Client: Which surface of the target does this binder cover?

Consultant: A mostly helical patch on PpsA, the type I phthiocerol/phenolphthiocerol polyketide synthase from Actinomycetes. Tyrosines, a valine, a leucine and a threonine offer a largely nonpolar surface, bordered by acidic side chains. The structures and outcomes here are all computed, with no affinity measurement behind them.

Client: The target sequence, possibly a single domain of the enzyme, is: MPEPTARVQPDEIRRWLTERAAYYLECPVEELDPGSPLAELGLDSVYALTLCGDVEDRYGLVLEPSAAWDHPTLDALTAHLLAALERG

The starting minibinder, 94 residues long, is: PSRAHREEIYLRFLAREVRRGEARFAVAAMFNTVVEKGDDLDREIVVAVLTRFAALTGKLPDKARRLAQLALRNPDDPEVFQRHIDQVVAIFEN

Predicted structure:
Amino acid sequence: MPEPTARVQPDEIRRWLTERAAYYLECPVEELDPGSPLAELGLDSVYALTLCGDVEDRYGLVLEPSAAWDHPTLDALTAHLLAALERG
Amino acid sequence: PSRAHREEIYLRFLAREVRRGEARFAVAAMFNTVVEKGDDLDREIVVAVLTRFAALTGKLPDKARRLAQLALRNPDDPEVFQRHIDQVVAIFEN
């Protein structure tokens, strides 16, 4: 039997995104408000595109280039990713 | 974020997008960040990343550096700006 396909949990998605954003911004994860727009936290356009690429690589998704602007907070992007993963 | 950290993130972005066949998208995105937010450090980072990527992939780092510097020196002429972007992209695509 292949290993069980890991069902991605909403909390795991949010935690991972928060850790990636903290890495890009060189700040502690606890300083990132998940309701604040990522641009206001200092994420530039290249960082946003890089984050989207990291998401695609980690979760096997294809995202619109505008995804981080259309879903501009950690909470919103988490919800978008969860919905995309549920559609398969 | 430190300059070295920013260069690493930009280099990773460029390398991934070139690998995906999206070199023009990546080069344009980096140049547009400098044009729109425009400080000398952002310009230096983008020039360094393009130069370093060309060197790491066995391309023409001195040409990449000069073309990036020209493009970012006078971004007000959009046809000239786009032409320089295309010239940089050509380095990475062949």
């Amino acid at each position: 039997m292949p290993e069980p396909t890991a069902r991605v949990q909403p909390d795991e998605i949010r935690r991972w995104l928060t850790e990636r954003a903290a890495y890009y911004l060189e700040c502690p994860v606890e300083e990132l408000d998940p309701g604040s727009p990522l641009a206001e936290l200092g994420l530039d356009s290249v960082y946003a595109l890089t984050l989207c690429g990291d998401v695609e690589d980690r979760y096997g998704l294809v995202l619109e280039p505008s995804a981080a602007w259309d879903h501009p907070t950690l909470d919103a992007l988490t919800a978008h990713l969860l919905a995309a993963l549920e559609r398969g | 974020p430190s300059r070295a950290h920013r260069e690493e993130i930009y280099l990773r972005f460029l390398a991934r997008e070139v690998r995906r066949g999206e070199a023009r998208f990546a080069v344009a995105a980096m140049f547009n960040t400098v044009v729109e937010k425009g400080d000398d450090l952002d310009r230096e980072i983008v020039v360094a990343v393009l130069t370093r990527f060309a060197a790491l992939t066995g391309k023409l780092p001195d040409k990449a550096r000069r073309l990036a510097q020209l493009a970012l020196r006078n971004p007000d002429d959009p046809e000239v700006f786009q032409r320089h972007i295309d010239q940089v992209v050509a380095i990475f695509e062949n």

What happens when binder Tyr10, in the first helix, goes to Lys?

Consultant: That edit is predicted to be deleterious. The tyrosine hydrogen bonds to target Asp44 and rests against target Val46 and Tyr47. Lysine forms a salt bridge with Asp44 but gives up that packing. Elsewhere, binder Thr33 gains contact with Val46, while binder His5 and Phe13 lose links to target Tyr24 and Thr50, respectively. A charge pair apparently cannot make up for the ring, and the starting design remains the baseline.

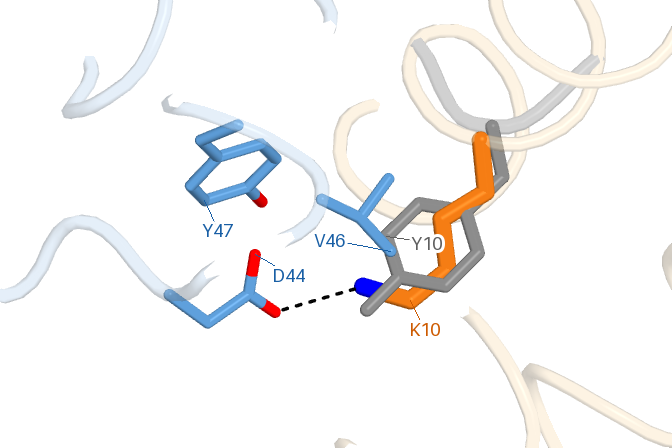
Binder Tyr10 to Lys beside target Asp44, Val46 and Tyr47, with the old side chain gray, the new one orange and target residues blue. Only one of the repeated predictions is pictured each time, with dashes for its possible hydrogen bonds; the discussion ignores those that don't recur across predictions.

Client: And Tyr10 to Glu?

Consultant: This candidate also ranks lower. The packing on target Val46 and Tyr47 again disappears, and a negative charge now sits near target Asp44, where it is probably repelled. Since both charges fare poorly, the missing tyrosine contacts are the likely common cause.

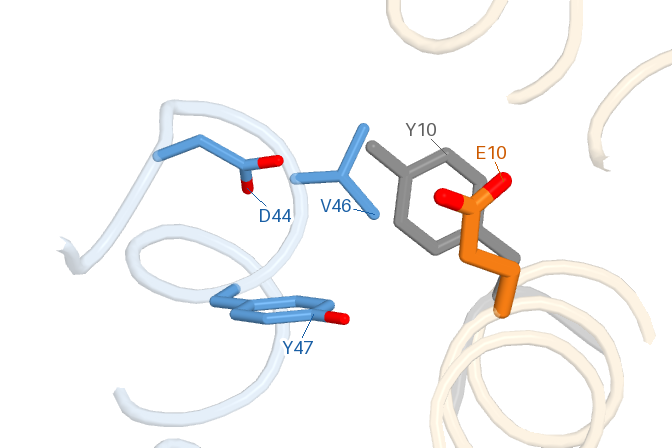
Binder Tyr10 to Glu, with target Asp44, Val46 and Tyr47.

Client: How does the neighboring edit, Ile9 to Lys, fare?

Consultant: It is predicted to be severely damaging. Binder Ile9 nestles among target Tyr23, Tyr24, Tyr47 and Thr50. The lysine candidate cannot be placed reliably, so its contacts are unknown. A plausible reading is that this aromatic pocket suits a branched hydrocarbon and resists burying a charge.

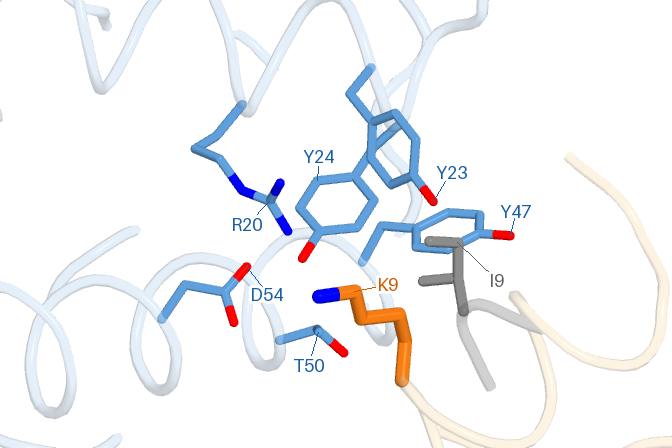
Binder Ile9 to Lys, with target residues including Tyr23, Tyr24, Tyr47 and Thr50.

Client: What about Ala29 to Val, in the binder's second helix?

Consultant: It is computed to be strongly favorable, and this candidate becomes the baseline. Alanine only grazes target Val46 and Leu49, whereas valine settles against Leu49. Other binder residues gain contacts too: Glu8 hydrogen bonds to target Tyr23, Arg12 meets target Thr50 and Thr33 meets target Asp44, although Phe13 leaves Thr50. The added methyl groups probably fill spare room beside a nonpolar part of the target.

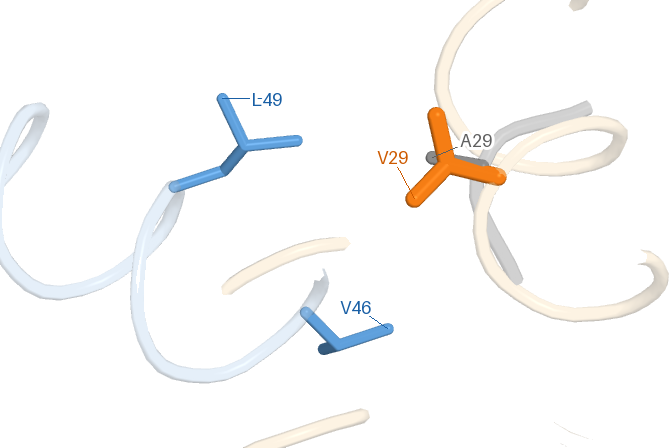
Binder Ala29 to Val, with target Val46 and Leu49.

Client: With Val29 carried forward, what does Arg16 to Thr do in the first helix?

Consultant: The candidate ranks far lower. Binder Arg16 forms salt bridges with target Asp54 and Asp57, lies against Gly53 and Asp54, and hydrogen bonds to the backbone of Thr50. Threonine, short and uncharged, keeps no lasting contact. The new Glu8 and Arg12 contacts vanish as well, along with the salt bridge from binder Arg20 to target Asp57.

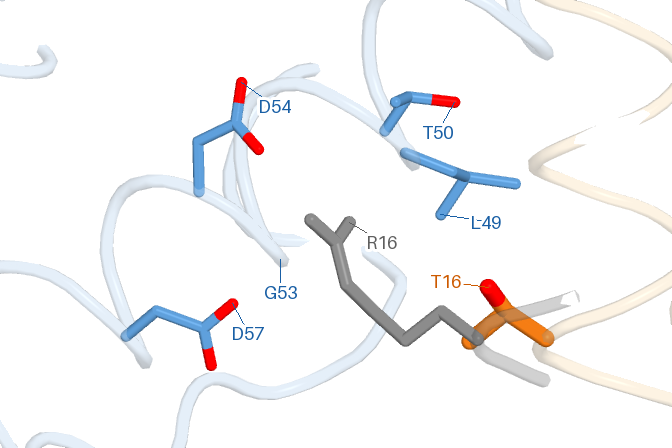
Binder Arg16 to Thr, with target Leu49, Thr50, Gly53, Asp54 and Asp57.

Client: And Arg16 to Asn?

Consultant: That too is far inferior by the score. Asparagine has no stable hold on the target. Binder Arg12 picks up a hydrogen bond to target Tyr24 but leaves Thr50, binder Glu8 lets go of target Tyr23, and binder Arg20 loses its bridge to target Glu56. Both replacements suggest that polarity alone is insufficient, and that this acidic stretch favors arginine's reach and positive charge.

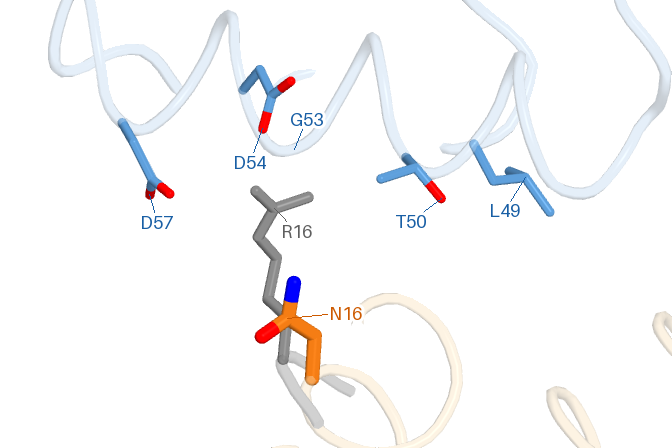
Binder Arg16 to Asn, with target Leu49, Thr50, Gly53, Asp54 and Asp57.

Client: What comes of Met30 to Phe, in the second helix?

Consultant: It is computed to be unfavorable. Methionine just brushes target Val46, and phenylalanine packs against it. The contacts do not explain the decline, but they show that added packing need not improve a design.

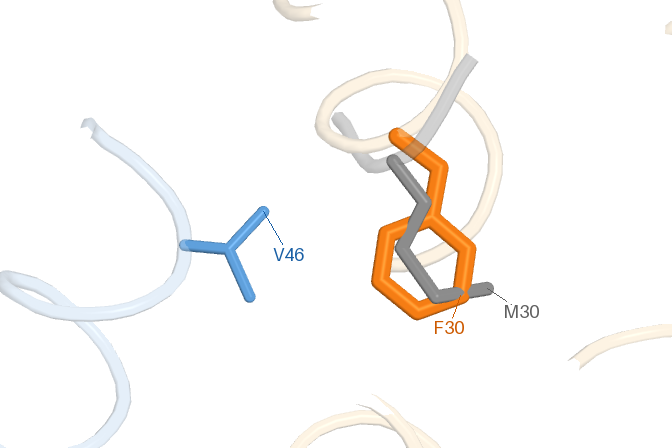
Binder Met30 to Phe, with target Val46.

Client: How about His5 to Asn, early in the first helix?

Consultant: The edit is predicted to be neutral, so His5 stays. Histidine hydrogen bonds to the backbones of target Tyr23 and Tyr24 and leans on Tyr23 and Glu26. Asparagine retains the Tyr24 bond and Glu26 contact and adds a hydrogen bond to target Tyr47. Binder Arg6 also reaches Tyr47, while binder Pro1 loses Glu26 and binder Ile9 loses Tyr23. The gains and losses seem to cancel.

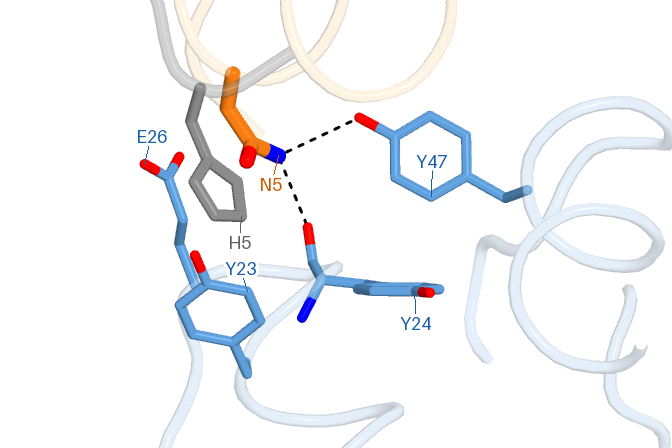
Binder His5 to Asn, with target Tyr23, Tyr24, Glu26 and Tyr47.

Client: Where does Tyr10 to Trp rank?

Consultant: Lower than the baseline. Tryptophan still covers target Val46 and Tyr47, but loses tyrosine's hydrogen bond and packing with target Asp44. A salt bridge from binder Lys37 to Asp44 also goes, as does the bond from binder Glu8 to target Tyr23. An aromatic ring alone appears insufficient here.

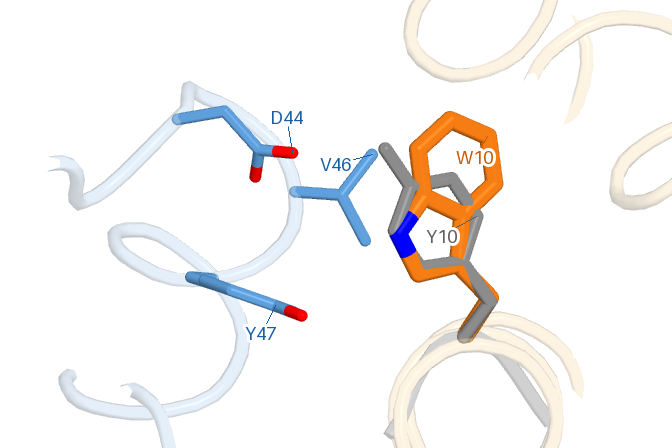
Binder Tyr10 to Trp, with target Asp44, Val46 and Tyr47.

Client: What about Pro1 to Ser, in the binder's N-terminal loop?

Consultant: This edit is predicted to be beneficial, and it joins Val29 in the baseline. Proline touches target Leu25 and Glu26, while serine touches only Glu26. A small polar residue may suit the chain's end better, but the contacts themselves offer no explanation for the gain.

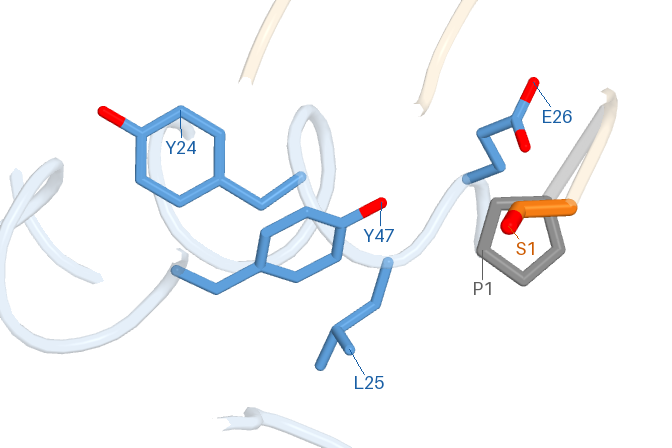
Binder Pro1 to Ser, with target Tyr24, Leu25, Glu26 and Tyr47.

Client: And Lys63 to Glu, in the fourth helix?

Consultant: It ranks about level with the baseline and is not kept. Neither residue makes a persistent contact with the target, which is presumably why even a charge reversal matters so little.

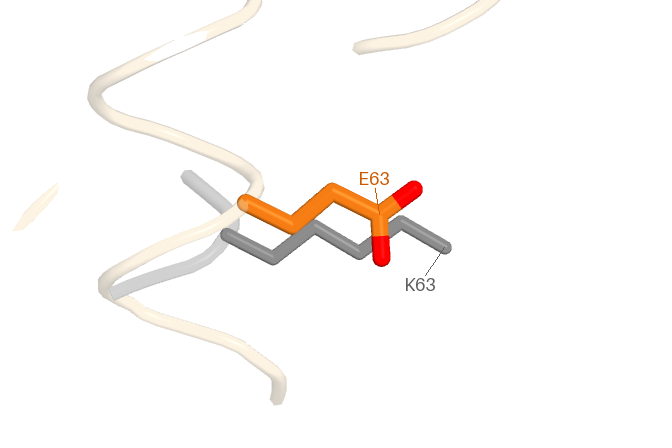
Binder Lys63 to Glu, with no target residue near enough to draw.

Client: What does Asp42 to Ser do, in the third helix?

Consultant: It is predicted to be neutral, leaving the baseline unchanged. Neither side chain engages the target. Elsewhere, binder Tyr10 and Lys37 gain packing against target Asp44, while binder Ser1 and Ser2 release target Glu26 and binder Thr33 releases target Val46, with no evident net effect.

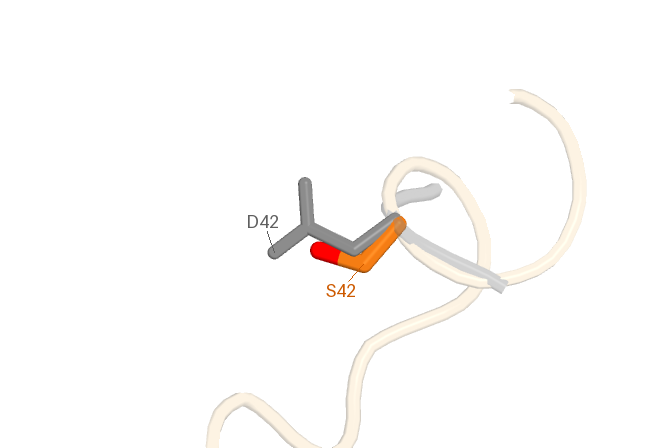
Binder Asp42 to Ser, with no target residue within drawing range.

Client: How does Tyr10 to Gln compare?

Consultant: It is inferior by the score. Glutamine only skims target Val46, reproducing neither the hydrogen bond to target Asp44 nor the packing on Tyr47. Binder Thr33 also slips off Val46. A flexible amide seems a poor substitute for a hydroxyl held on a rigid ring.

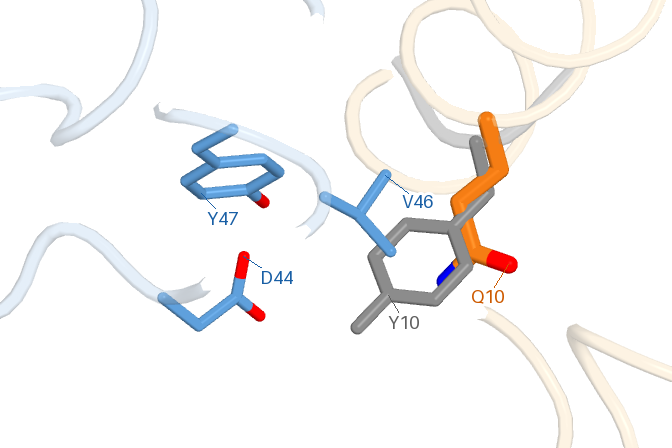
Binder Tyr10 to Gln, with target Asp44, Val46 and Tyr47.

Client: What happens with Phe13 to Ile, in the first helix?

Consultant: It is computed to be highly unfavorable. Phenylalanine lies across target Val46 and Leu49, whereas isoleucine contacts Leu49 and Thr50. Binder Phe25 gains target Pro65, but binder Arg12 loses Thr50 and binder Arg20 loses its bridge to target Asp57. Both side chains are hydrophobic, so the ring's shape and reach probably matter, perhaps also for seating its neighbors.

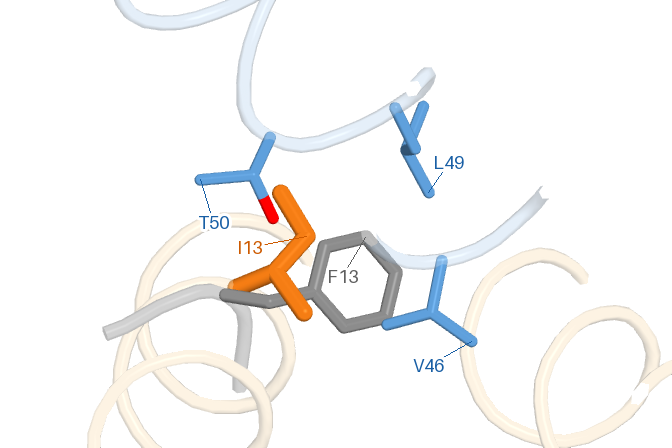
Binder Phe13 to Ile, with target Val46, Leu49 and Thr50.

Client: What about Ser2 to Arg, in the N-terminal loop?

Consultant: It is predicted to be tolerated, with no advantage. The backbone of binder Ser2 hydrogen bonds to target Glu26. Arginine makes only glancing contact there despite its opposite charge, and binder Ser1 loses its own contact with Glu26.

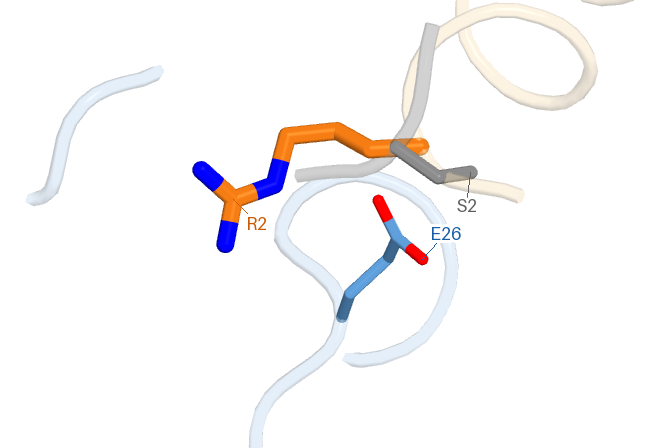
Binder Ser2 to Arg, with target Glu26.

Client: And Ser2 to Val?

Consultant: This candidate ranks about the same as the baseline. Valine scarcely reaches target Glu26, and both the backbone hydrogen bond and the binder Ser1 contact are lost. Those interactions appear to contribute little.

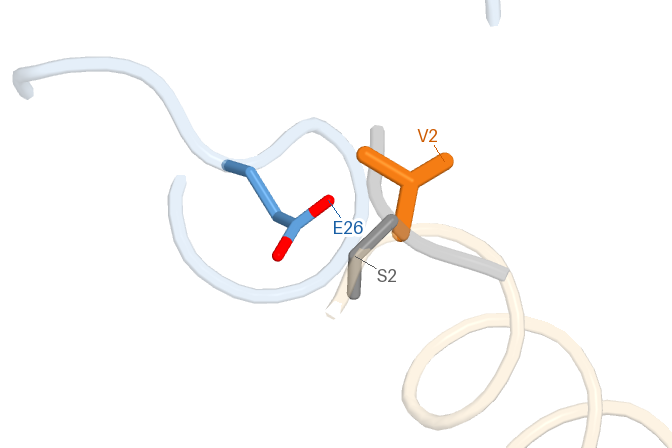
Binder Ser2 to Val, with target Glu26.

Client: How does Ser2 to Asp fare?

Consultant: Again the edit is predicted to be neutral, so Ser2 remains. Aspartate replaces the backbone bond with a like charge near target Glu26, and binder Ser1 again disengages. Positive, nonpolar and negative residues all pass here, perhaps because a chain end can easily turn toward solvent.

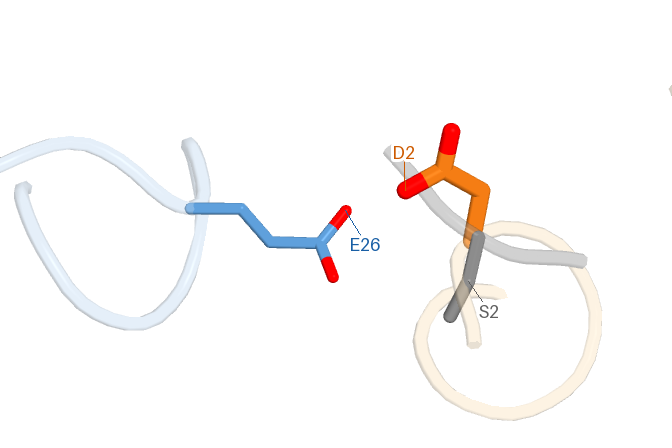
Binder Ser2 to Asp, with target Glu26.

Client: What does Tyr10 to Val do?

Consultant: It is predicted to be deleterious. Valine makes only marginal contact with target Val46 and loses target Asp44 and Tyr47. Taken with lysine, glutamate, tryptophan and glutamine, this suggests that the position needs packing and a polar link to Asp44 together, which only tyrosine supplies among those tried.

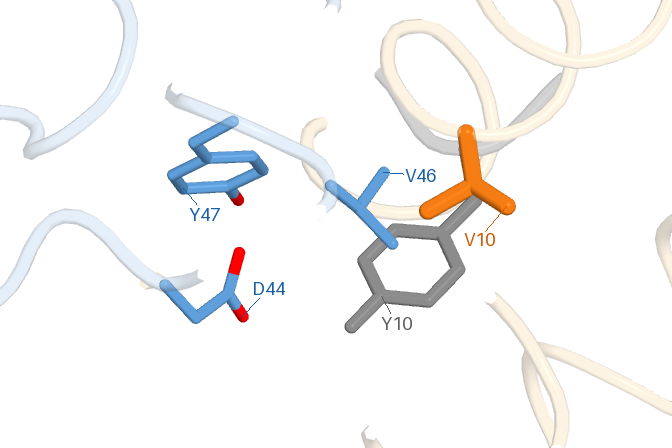
Binder Tyr10 to Val, with target Asp44, Val46 and Tyr47.

Client: Which candidate is best overall?

Consultant: The one carrying Ala29 to Val and Pro1 to Ser. It ranks far higher than the start, and its interface is predicted with confidence. Its sequence is: SSRAHREEIYLRFLAREVRRGEARFAVAVMFNTVVEKGDDLDREIVVAVLTRFAALTGKLPDKARRLAQLALRNPDDPEVFQRHIDQVVAIFEN

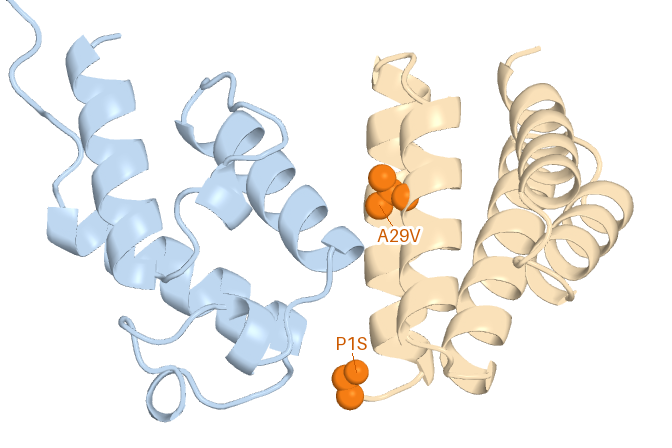
The whole final complex, with the target pale blue, the binder pale orange and the changed side chains, Ser1 and Val29, as orange spheres.

Client: So what does this target want from a binder?

Consultant: The predictions favor a closely fitted nonpolar center, carried mainly by the binder's first helix. Binder Ile9 supplies a branched hydrophobic side chain among the target's tyrosines, and Phe13 an aromatic ring over target Val46 and Leu49. Binder Tyr10 combines ring packing with a hydrogen bond to target Asp44. From the second helix, Val29 is much preferred to alanine and joins Phe25 against target Leu49.

Around that center, they favor long, positive side chains facing the target's acids, most clearly binder Arg16 against target Asp54 and Asp57. Binder Arg20 bridges to target Glu56 and Asp57, and binder Lys37 to target Asp44, though no edit tests either directly. Serine is preferred to proline at binder position 1, while positions 2, 5, 42 and 63 accept the replacements tried.

On the binder, the predictions argue against lysine at position 9, replacing Tyr10, trading the Phe13 ring for isoleucine, putting a short neutral residue in place of Arg16, or enlarging Met30 to phenylalanine.